Researcher: What surface does the binder cover on this DUF4440 domain-containing protein from Heteroderinae?

Modeller: Mostly a face of beta strands and their adjoining loops, with two binder helices lying across it. Every structure and binding outcome here is computed, not measured.

Researcher: The target sequence is MSQNKEESLGKEQKELRAVQHAMERLFKARDAKGLSELYTLDAIFAHPPIKSRADIEKLWQKFLATDTAELHVTFDEVYFSGDLGVENGSYKFTSGDGAVTQQGLFIQTFKRGSDGKWLIHHDFYTC

The starting binder is DSDFDFSFADELDELPKFFKTLGIMFRFIIDEVRKSKEDRSEKEKKRFNEIVKKILYRMAKRYVEKRGRTNPFFKPKREQFLERMEELMEE

Here is the predicted structure of the unmutated complex.
């Protein structure tokens, strides 16, 4: 069974899951700047399309100002092609008492920089 | 559970925005594969685009079905959107 490609997918999958875990941790810490740094400098975050890390930080600041305490992400499918990745899944935002305040589906693409680090390059979700 | 909730009118305005954004995001994603200097076979490029297409179809289908259950006008707009997505996938 085991293939070198399968082992490589496992490593890259873990790296993208680490980005998701960082997103959950930074959201709980209410760190909008940290959240924005998970994105490439020219990332696009839709609804509507926002094209810059600085504007993505402002978006996260606005969202953190709402009655939402935690973000929970469950990923479904992941695929890699060289320096690009795509991952989809579901998300839940919860209030301080654990009630779901918003949930839906997401797609994120990732770009691996010359330093080997994966950053979110496109981000789109439903409510 | 309000029958006098203006959220229905807001959803009619949000549906065109959602479809426009979805199309824009799809084009940005497939353009990134096309512009990439990374050495990818045509099979790898096609595979990546098909996965993105499948994911976006699932998201759009769920979004339209959710809105269609509460608004009789969504049915024509849903099918128009799915036809539009199919056109974008052929580019």
């Amino acid at each position: 069974m085991s293939q070198n490609k399968e082992e490589s997918l496992g490593k890259e999958q873990k790296e993208l899951r680490a980005v998701q875990h960082a997103m959950e941790r930074l959201f709980k810490a209410r760190d909008a700047k940290g959240l924005s740094e998970l994105y490439t400098l020219d990332a696009i975050f839709a609804h509507p399309p926002i094209k810059s890390r600085a504007d993505i930080e402002k978006l996260w600041q606005k969202f953190l100002a709402t009655d939402t305490a935690e973000l929970h992400v469950t990923f479904d499918e992941v695929y890699f092609s060289g320096d690009l990745g795509v991952e989809n899944g579901s998300y839940k935002f919860t209030s301080g008492d654990g009630a779901v305040t918003q949930q839906g589906l997401f797609i994120q693409t990732f770009k691996r920089g010359s330093d080997g680090k994966w950053l979110i390059h496109h981000d789109f979700y439903t409510c | 559970d309000s029958d006098f909730d203006f959220s229905f009118a807001d959803e009619l305005d949000e549906l065109p925005k959602f479809f426009k954004t979805l199309g824009i995001m799809f084009r940005f994603i497939i353009d990134e594969v096309r512009k990439s200097k990374e050495d990818r076979s045509e099979k790898e490029k096609k595979r990546f685009n098909e996965i993105v297409k499948k994911i976006l179809y699932r998201m759009a289908k769920r979004y339209v079905e959710k809105r269609g259950r509460t608004n009789p006008f969504f049915k024509p707009k849903r099918e128009q959107f799915l036809e539009r997505m199919e056109e974008l996938m052929e580019e």

What does the binder mutation Arg62Tyr do? The arginine rests on target Leu105.

Modeller: It is predicted to be advantageous and becomes the best design so far, against which the next variant is compared. Tyrosine keeps Leu105 and adds target Gly104, Thr126 and Cys127, probably because its broad ring covers more of this patch.

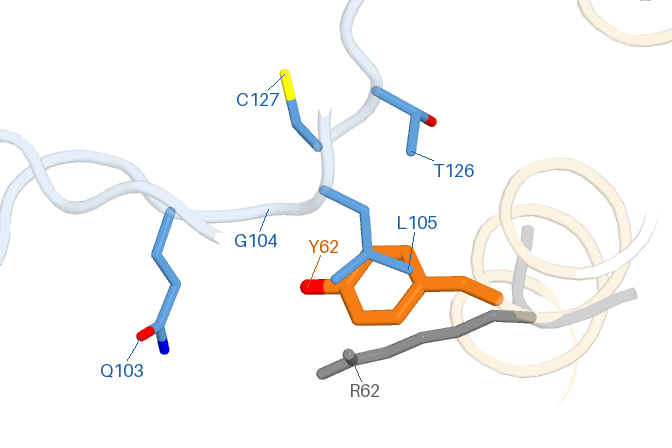
Arg62Tyr (old side chain gray, new orange) beside target Gly104, Leu105, Thr126 and Cys127 (blue). Here and below, any dashes link polar atoms that lie close in one sampled model; the text counts only contacts that most of the models share.

Researcher: And Ile29Val, Met59Asn and Arg67Gln together? Ile29 touches target Thr109 and His122, Met59 spans target Leu105 to Ile107 and Phe124 to Thr126, and Arg67 has no steady partner.

Modeller: The calculation strongly disfavors them, giving no reliable bound arrangement. Lost hydrophobic packing is plausible, but no single mutation can be blamed.

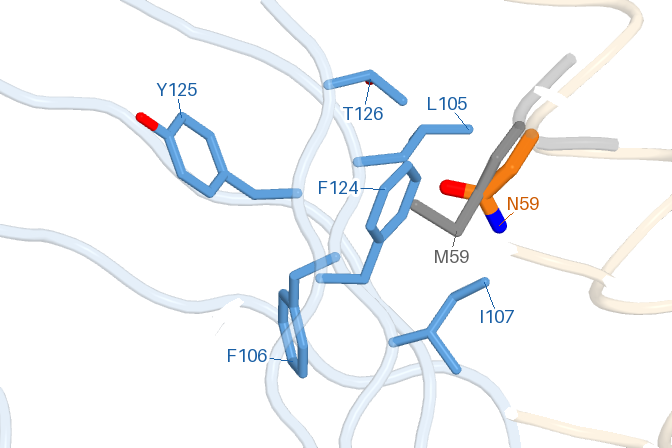
Met59Asn with target Leu105, Ile107 and Phe124.

Researcher: What about Thr21Ser, in the first helix against target His47 and Phe124?

Modeller: It is predicted to be tolerated, with no gain, so threonine stays. Serine keeps both contacts, suggesting the methyl group is dispensable.

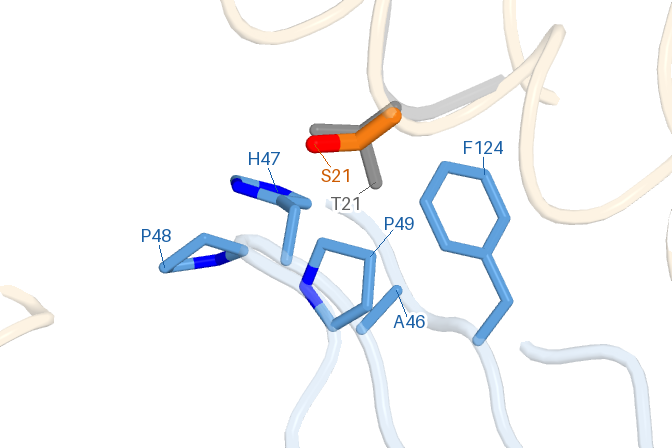
Thr21Ser with target His47 and Phe124.

Researcher: Arg47 in the second helix leans on target Tyr79. How does Arg47Lys fare?

Modeller: Predicted affinity is about unchanged, and arginine remains. Lysine, also long and positive, meets the same ring, while binder Thr21 picks up target Pro49.

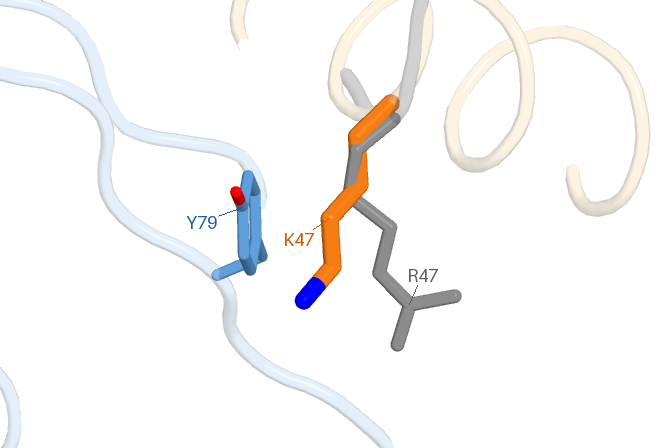
Arg47Lys with target Tyr79.

Researcher: Take Leu22Trp, Met25Asn and Ile29His. Leu22 touches target Phe124, Met25 covers target Ile44, Ala46, His122 and Phe124, and Ile29 meets Thr109 and His122.

Modeller: That is a large predicted loss. Trp22 and Asn25 touch only Phe124, and His29 only His122. Binder Phe18 and Thr21 leave Phe124, and binder Glu32 loses its hydrogen bond to target His121. Together, added bulk and polarity seem to unseat the first helix.

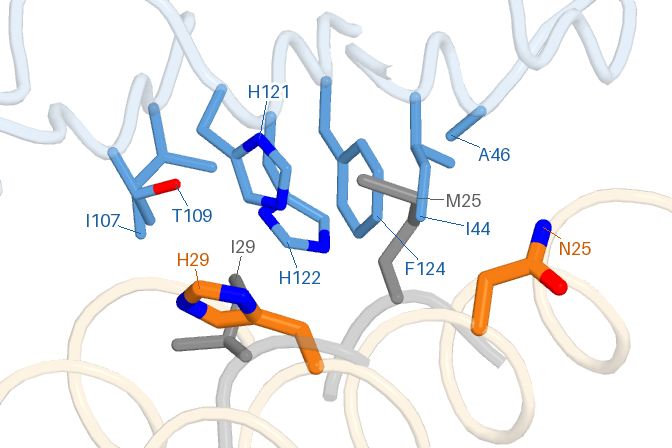
Met25Asn and Ile29His with target Ile44, Thr109, His122 and Phe124.

Researcher: What of Glu32Lys, Glu38Tyr and Arg58Tyr? Glu32 bonds to target Lys111 and His121, Glu38 lies against target Gly82 and the like-charged Asp83, and Arg58 pairs with target Asp76.

Modeller: They are expected to reduce affinity sharply, and no dependable complex emerges. Removing the salt bridges and placing a positive charge near Lys111 may outweigh any relief at Asp83.

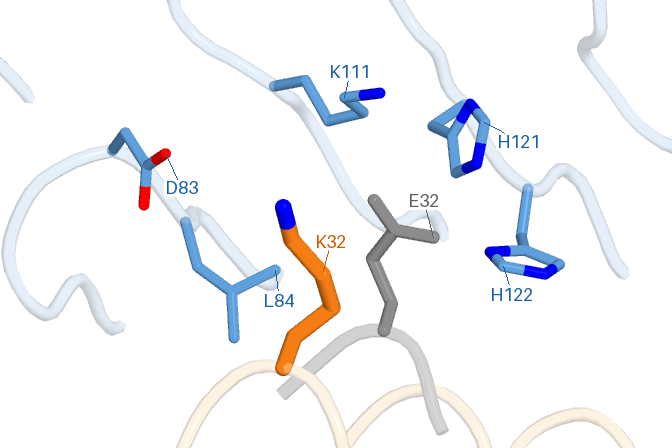
Glu32Lys with target Lys111 and His121.

Researcher: And Arg58Ile, Tyr62Lys and Lys66Glu? Arg58 has that Asp76 bridge, Tyr62 its patch around Leu105, and Lys66 touches target Cys127.

Modeller: The set is predicted to be severely damaging, with the binder's placement uncertain. Giving up a salt bridge and a ring together could loosen the second helix, though their shares are unknown.

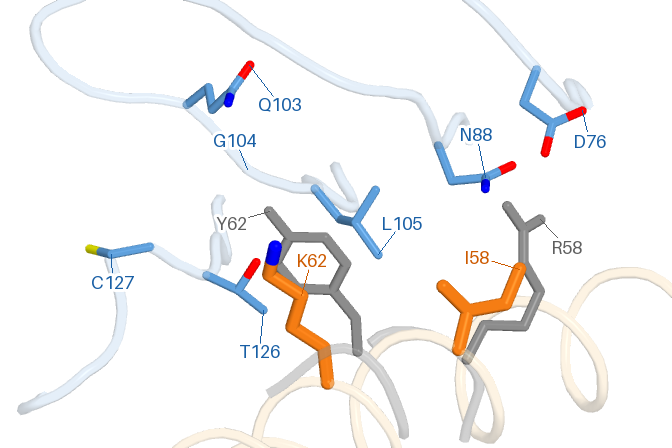
Tyr62Lys and Arg58Ile with target Asp76, Leu105 and Thr126.

Researcher: What about Lys66Ala alone, at that Cys127 contact?

Modeller: It brings a large predicted loss. Alanine has no steady partner, binder Tyr62 leaves Cys127, and binder Met25 and Phe48 lose target Ile44 and Gly85, respectively. Lysine may anchor this end, although its modest contact hardly explains so big an effect.

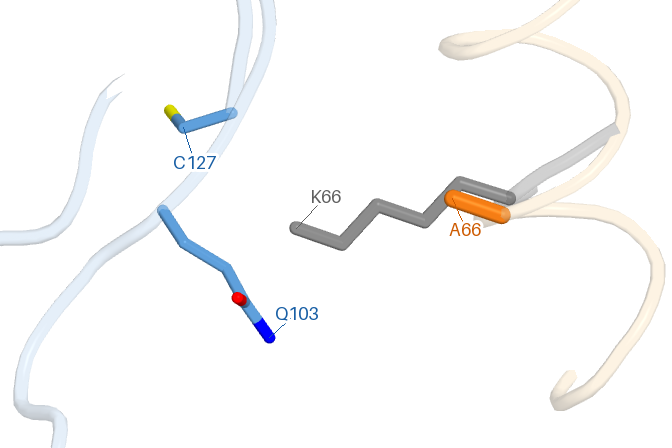
Lys66Ala with target Gln103 and Cys127.

Researcher: Ile55 sits on target Asn88 and Ile107. What does Ile55Asp do?

Modeller: It is heavily disfavored by the calculation, which finds no convincing docked position. Burying a charge against Ile107 probably costs too much in lost hydration.

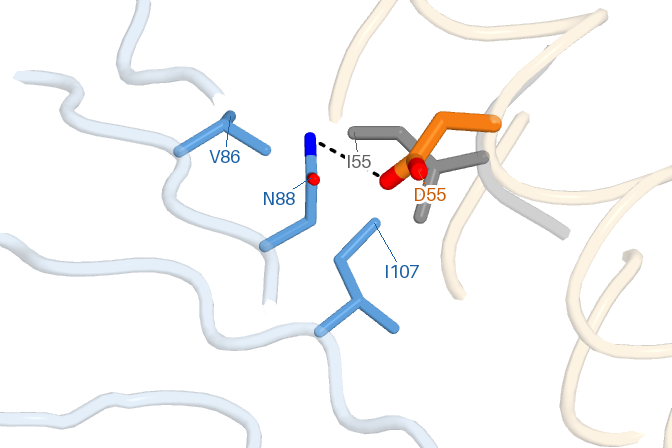
Ile55Asp with target Val86, Asn88 and Ile107.

Researcher: How about Phe4Asp, Phe28Ser and Phe74Ala? Phe28 touches target Ile44 and Lys51, while the others lie in loops without steady target contacts.

Modeller: They are expected to enhance affinity, and all are carried into the new best design so far. Ser28 hydrogen-bonds to target His122, while Asp4 and Ala74 still have no steady partners. The bond may help, but the loop mutations could matter too.

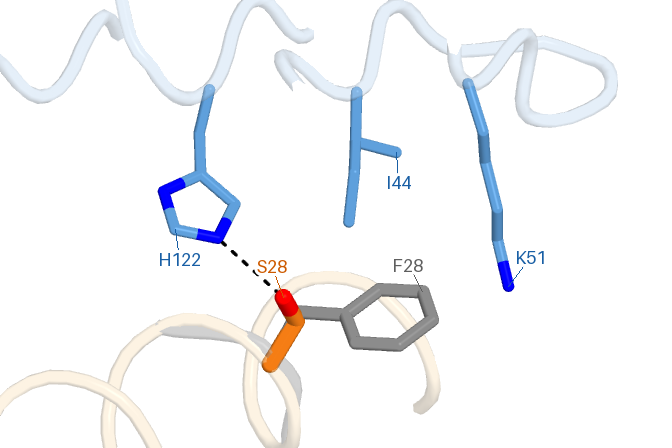
Phe28Ser with target Ile44, Lys51 and His122.

Researcher: Binder Arg67 now hydrogen-bonds to the backbone of target Cys127. What happens with Arg67Asn?

Modeller: The calculation is indifferent, so arginine is kept. Asparagine makes the same bond, which apparently needs no positive charge.

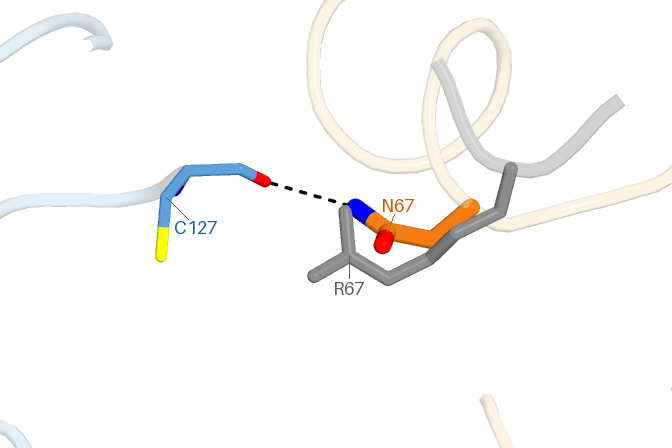
Arg67Asn with target Cys127.

Researcher: And Met59Asn by itself, where methionine spans the strands bearing target Ile107 and Phe124?

Modeller: It is predicted to be damaging. Asparagine only grazes most of that patch and misses target Tyr125, while binder Leu56 loses Phe124. New contacts elsewhere, including binder Val52 on target Val86, do not compensate. A short polar side chain likely fills this hydrophobic site poorly.

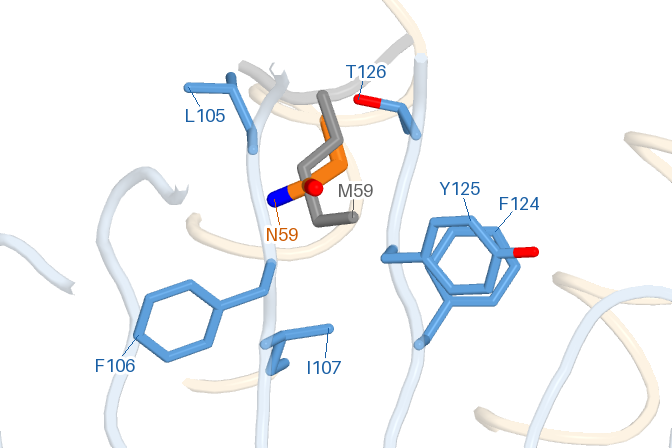
Met59Asn with target Leu105, Ile107, Phe124 and Tyr125.

Researcher: Consider Met25Glu, Ile55Val and Tyr62Gly. These residues cover the target around Ala46, Ile107 and Leu105, respectively.

Modeller: Affinity is expected to fall steeply. Glu25 loses Ala46, Val55 keeps its partners, and Gly62 holds no steady contact. Binder Phe18, Thr21 and Glu32 also shed interactions. The charge beside target Phe124 and the missing ring are likely causes, though neither is isolated.

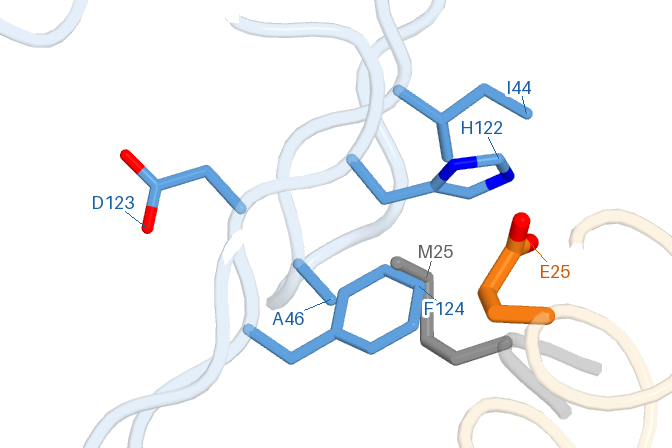
Met25Glu with target Ile44, Ala46, His122 and Phe124.

Researcher: Arg40, in a binder loop, hydrogen-bonds to target Ser81, pairs with Asp83 and touches Leu84. What about Arg40Met?

Modeller: It is predicted to be tolerated, without displacing the best design so far. Methionine merely rests on Ser81, and binder Glu32 gains packing against target Lys111. The arginine's polar bonds may add little because water competes for them.

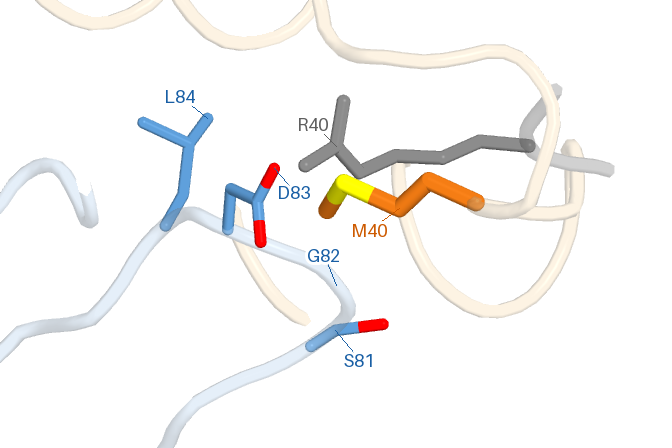
Arg40Met with target Ser81, Asp83 and Leu84.

Researcher: How does Arg47Lys fare in this background, where arginine still meets target Tyr79?

Modeller: Again there is no clear predicted change, and arginine stays. Lysine keeps Tyr79, so either side chain seems adequate.

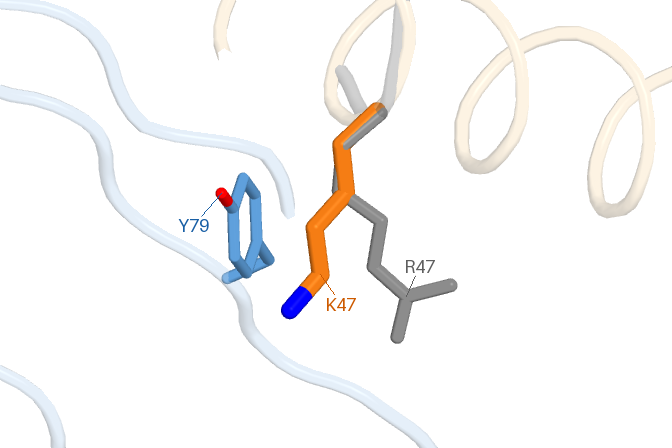
Arg47Lys with target Tyr79.

Researcher: And Leu22Glu, Ile24Thr and Ile29Leu? Leu22 touches target Phe124, Ile24 brushes target Pro49, and Ile29 meets target Thr109 and His122.

Modeller: The calculation strongly disfavors them. Glu22 keeps Phe124 and hydrogen-bonds to target His47, but Thr24 has no steady contact and Leu29 loses His122. Binder Phe18 and Thr21 leave Phe124, and Phe18 leaves Thr126 too. Disturbed hydrophobic packing probably outweighs the new bond and scattered gains elsewhere.

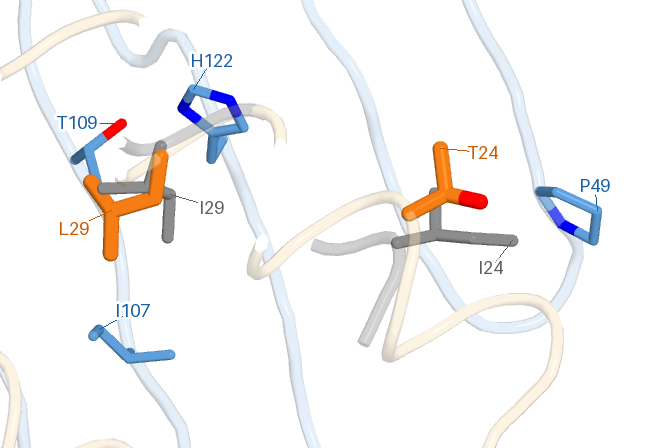
Ile29Leu and Ile24Thr with target Pro49, Thr109 and His122.

Researcher: Which design is best overall?

Modeller: The one combining Arg62Tyr with Phe4Asp, Phe28Ser and Phe74Ala. It has a confidently modelled interface and a large predicted gain over the start.

Its sequence is DSDDDFSFADELDELPKFFKTLGIMFRSIIDEVRKSKEDRSEKEKKRFNEIVKKILYRMAKYYVEKRGRTNPFAKPKREQFLERMEELMEE

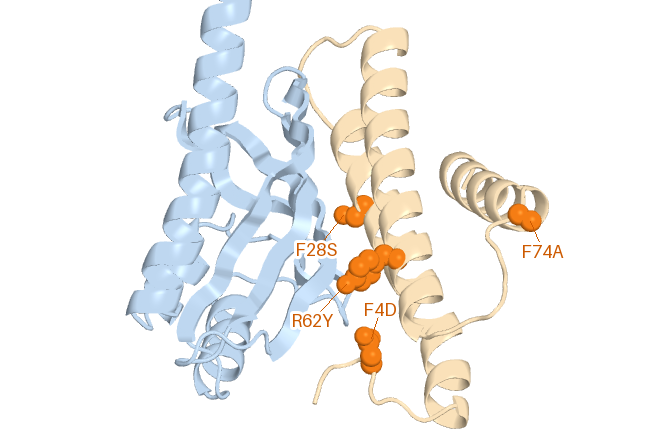
The final complex, target pale blue and binder pale orange, with side chains that differ from the start as orange spheres.

Researcher: So what does this target want from a binder?

Modeller: The predictions favor hydrophobic side chains over target Ile107 and Phe124, notably binder Ile55 and Met59, with tyrosine at 62 and lysine at 66 reaching target Cys127. Binder Phe18 and Phe48 add aromatic packing, though neither is varied.

Evidence from combined mutations also supports hydrophobic residues at binder positions 22, 25 and 29, serine at 28, and salt bridges from Glu32 to target Lys111 and from Arg58 to target Asp76 and Glu77. Binder positions 21, 40, 47 and 67 accept the substitutions tried. The calculations argue against putting charged or short polar side chains into the hydrophobic center, or trimming Lys66 to alanine.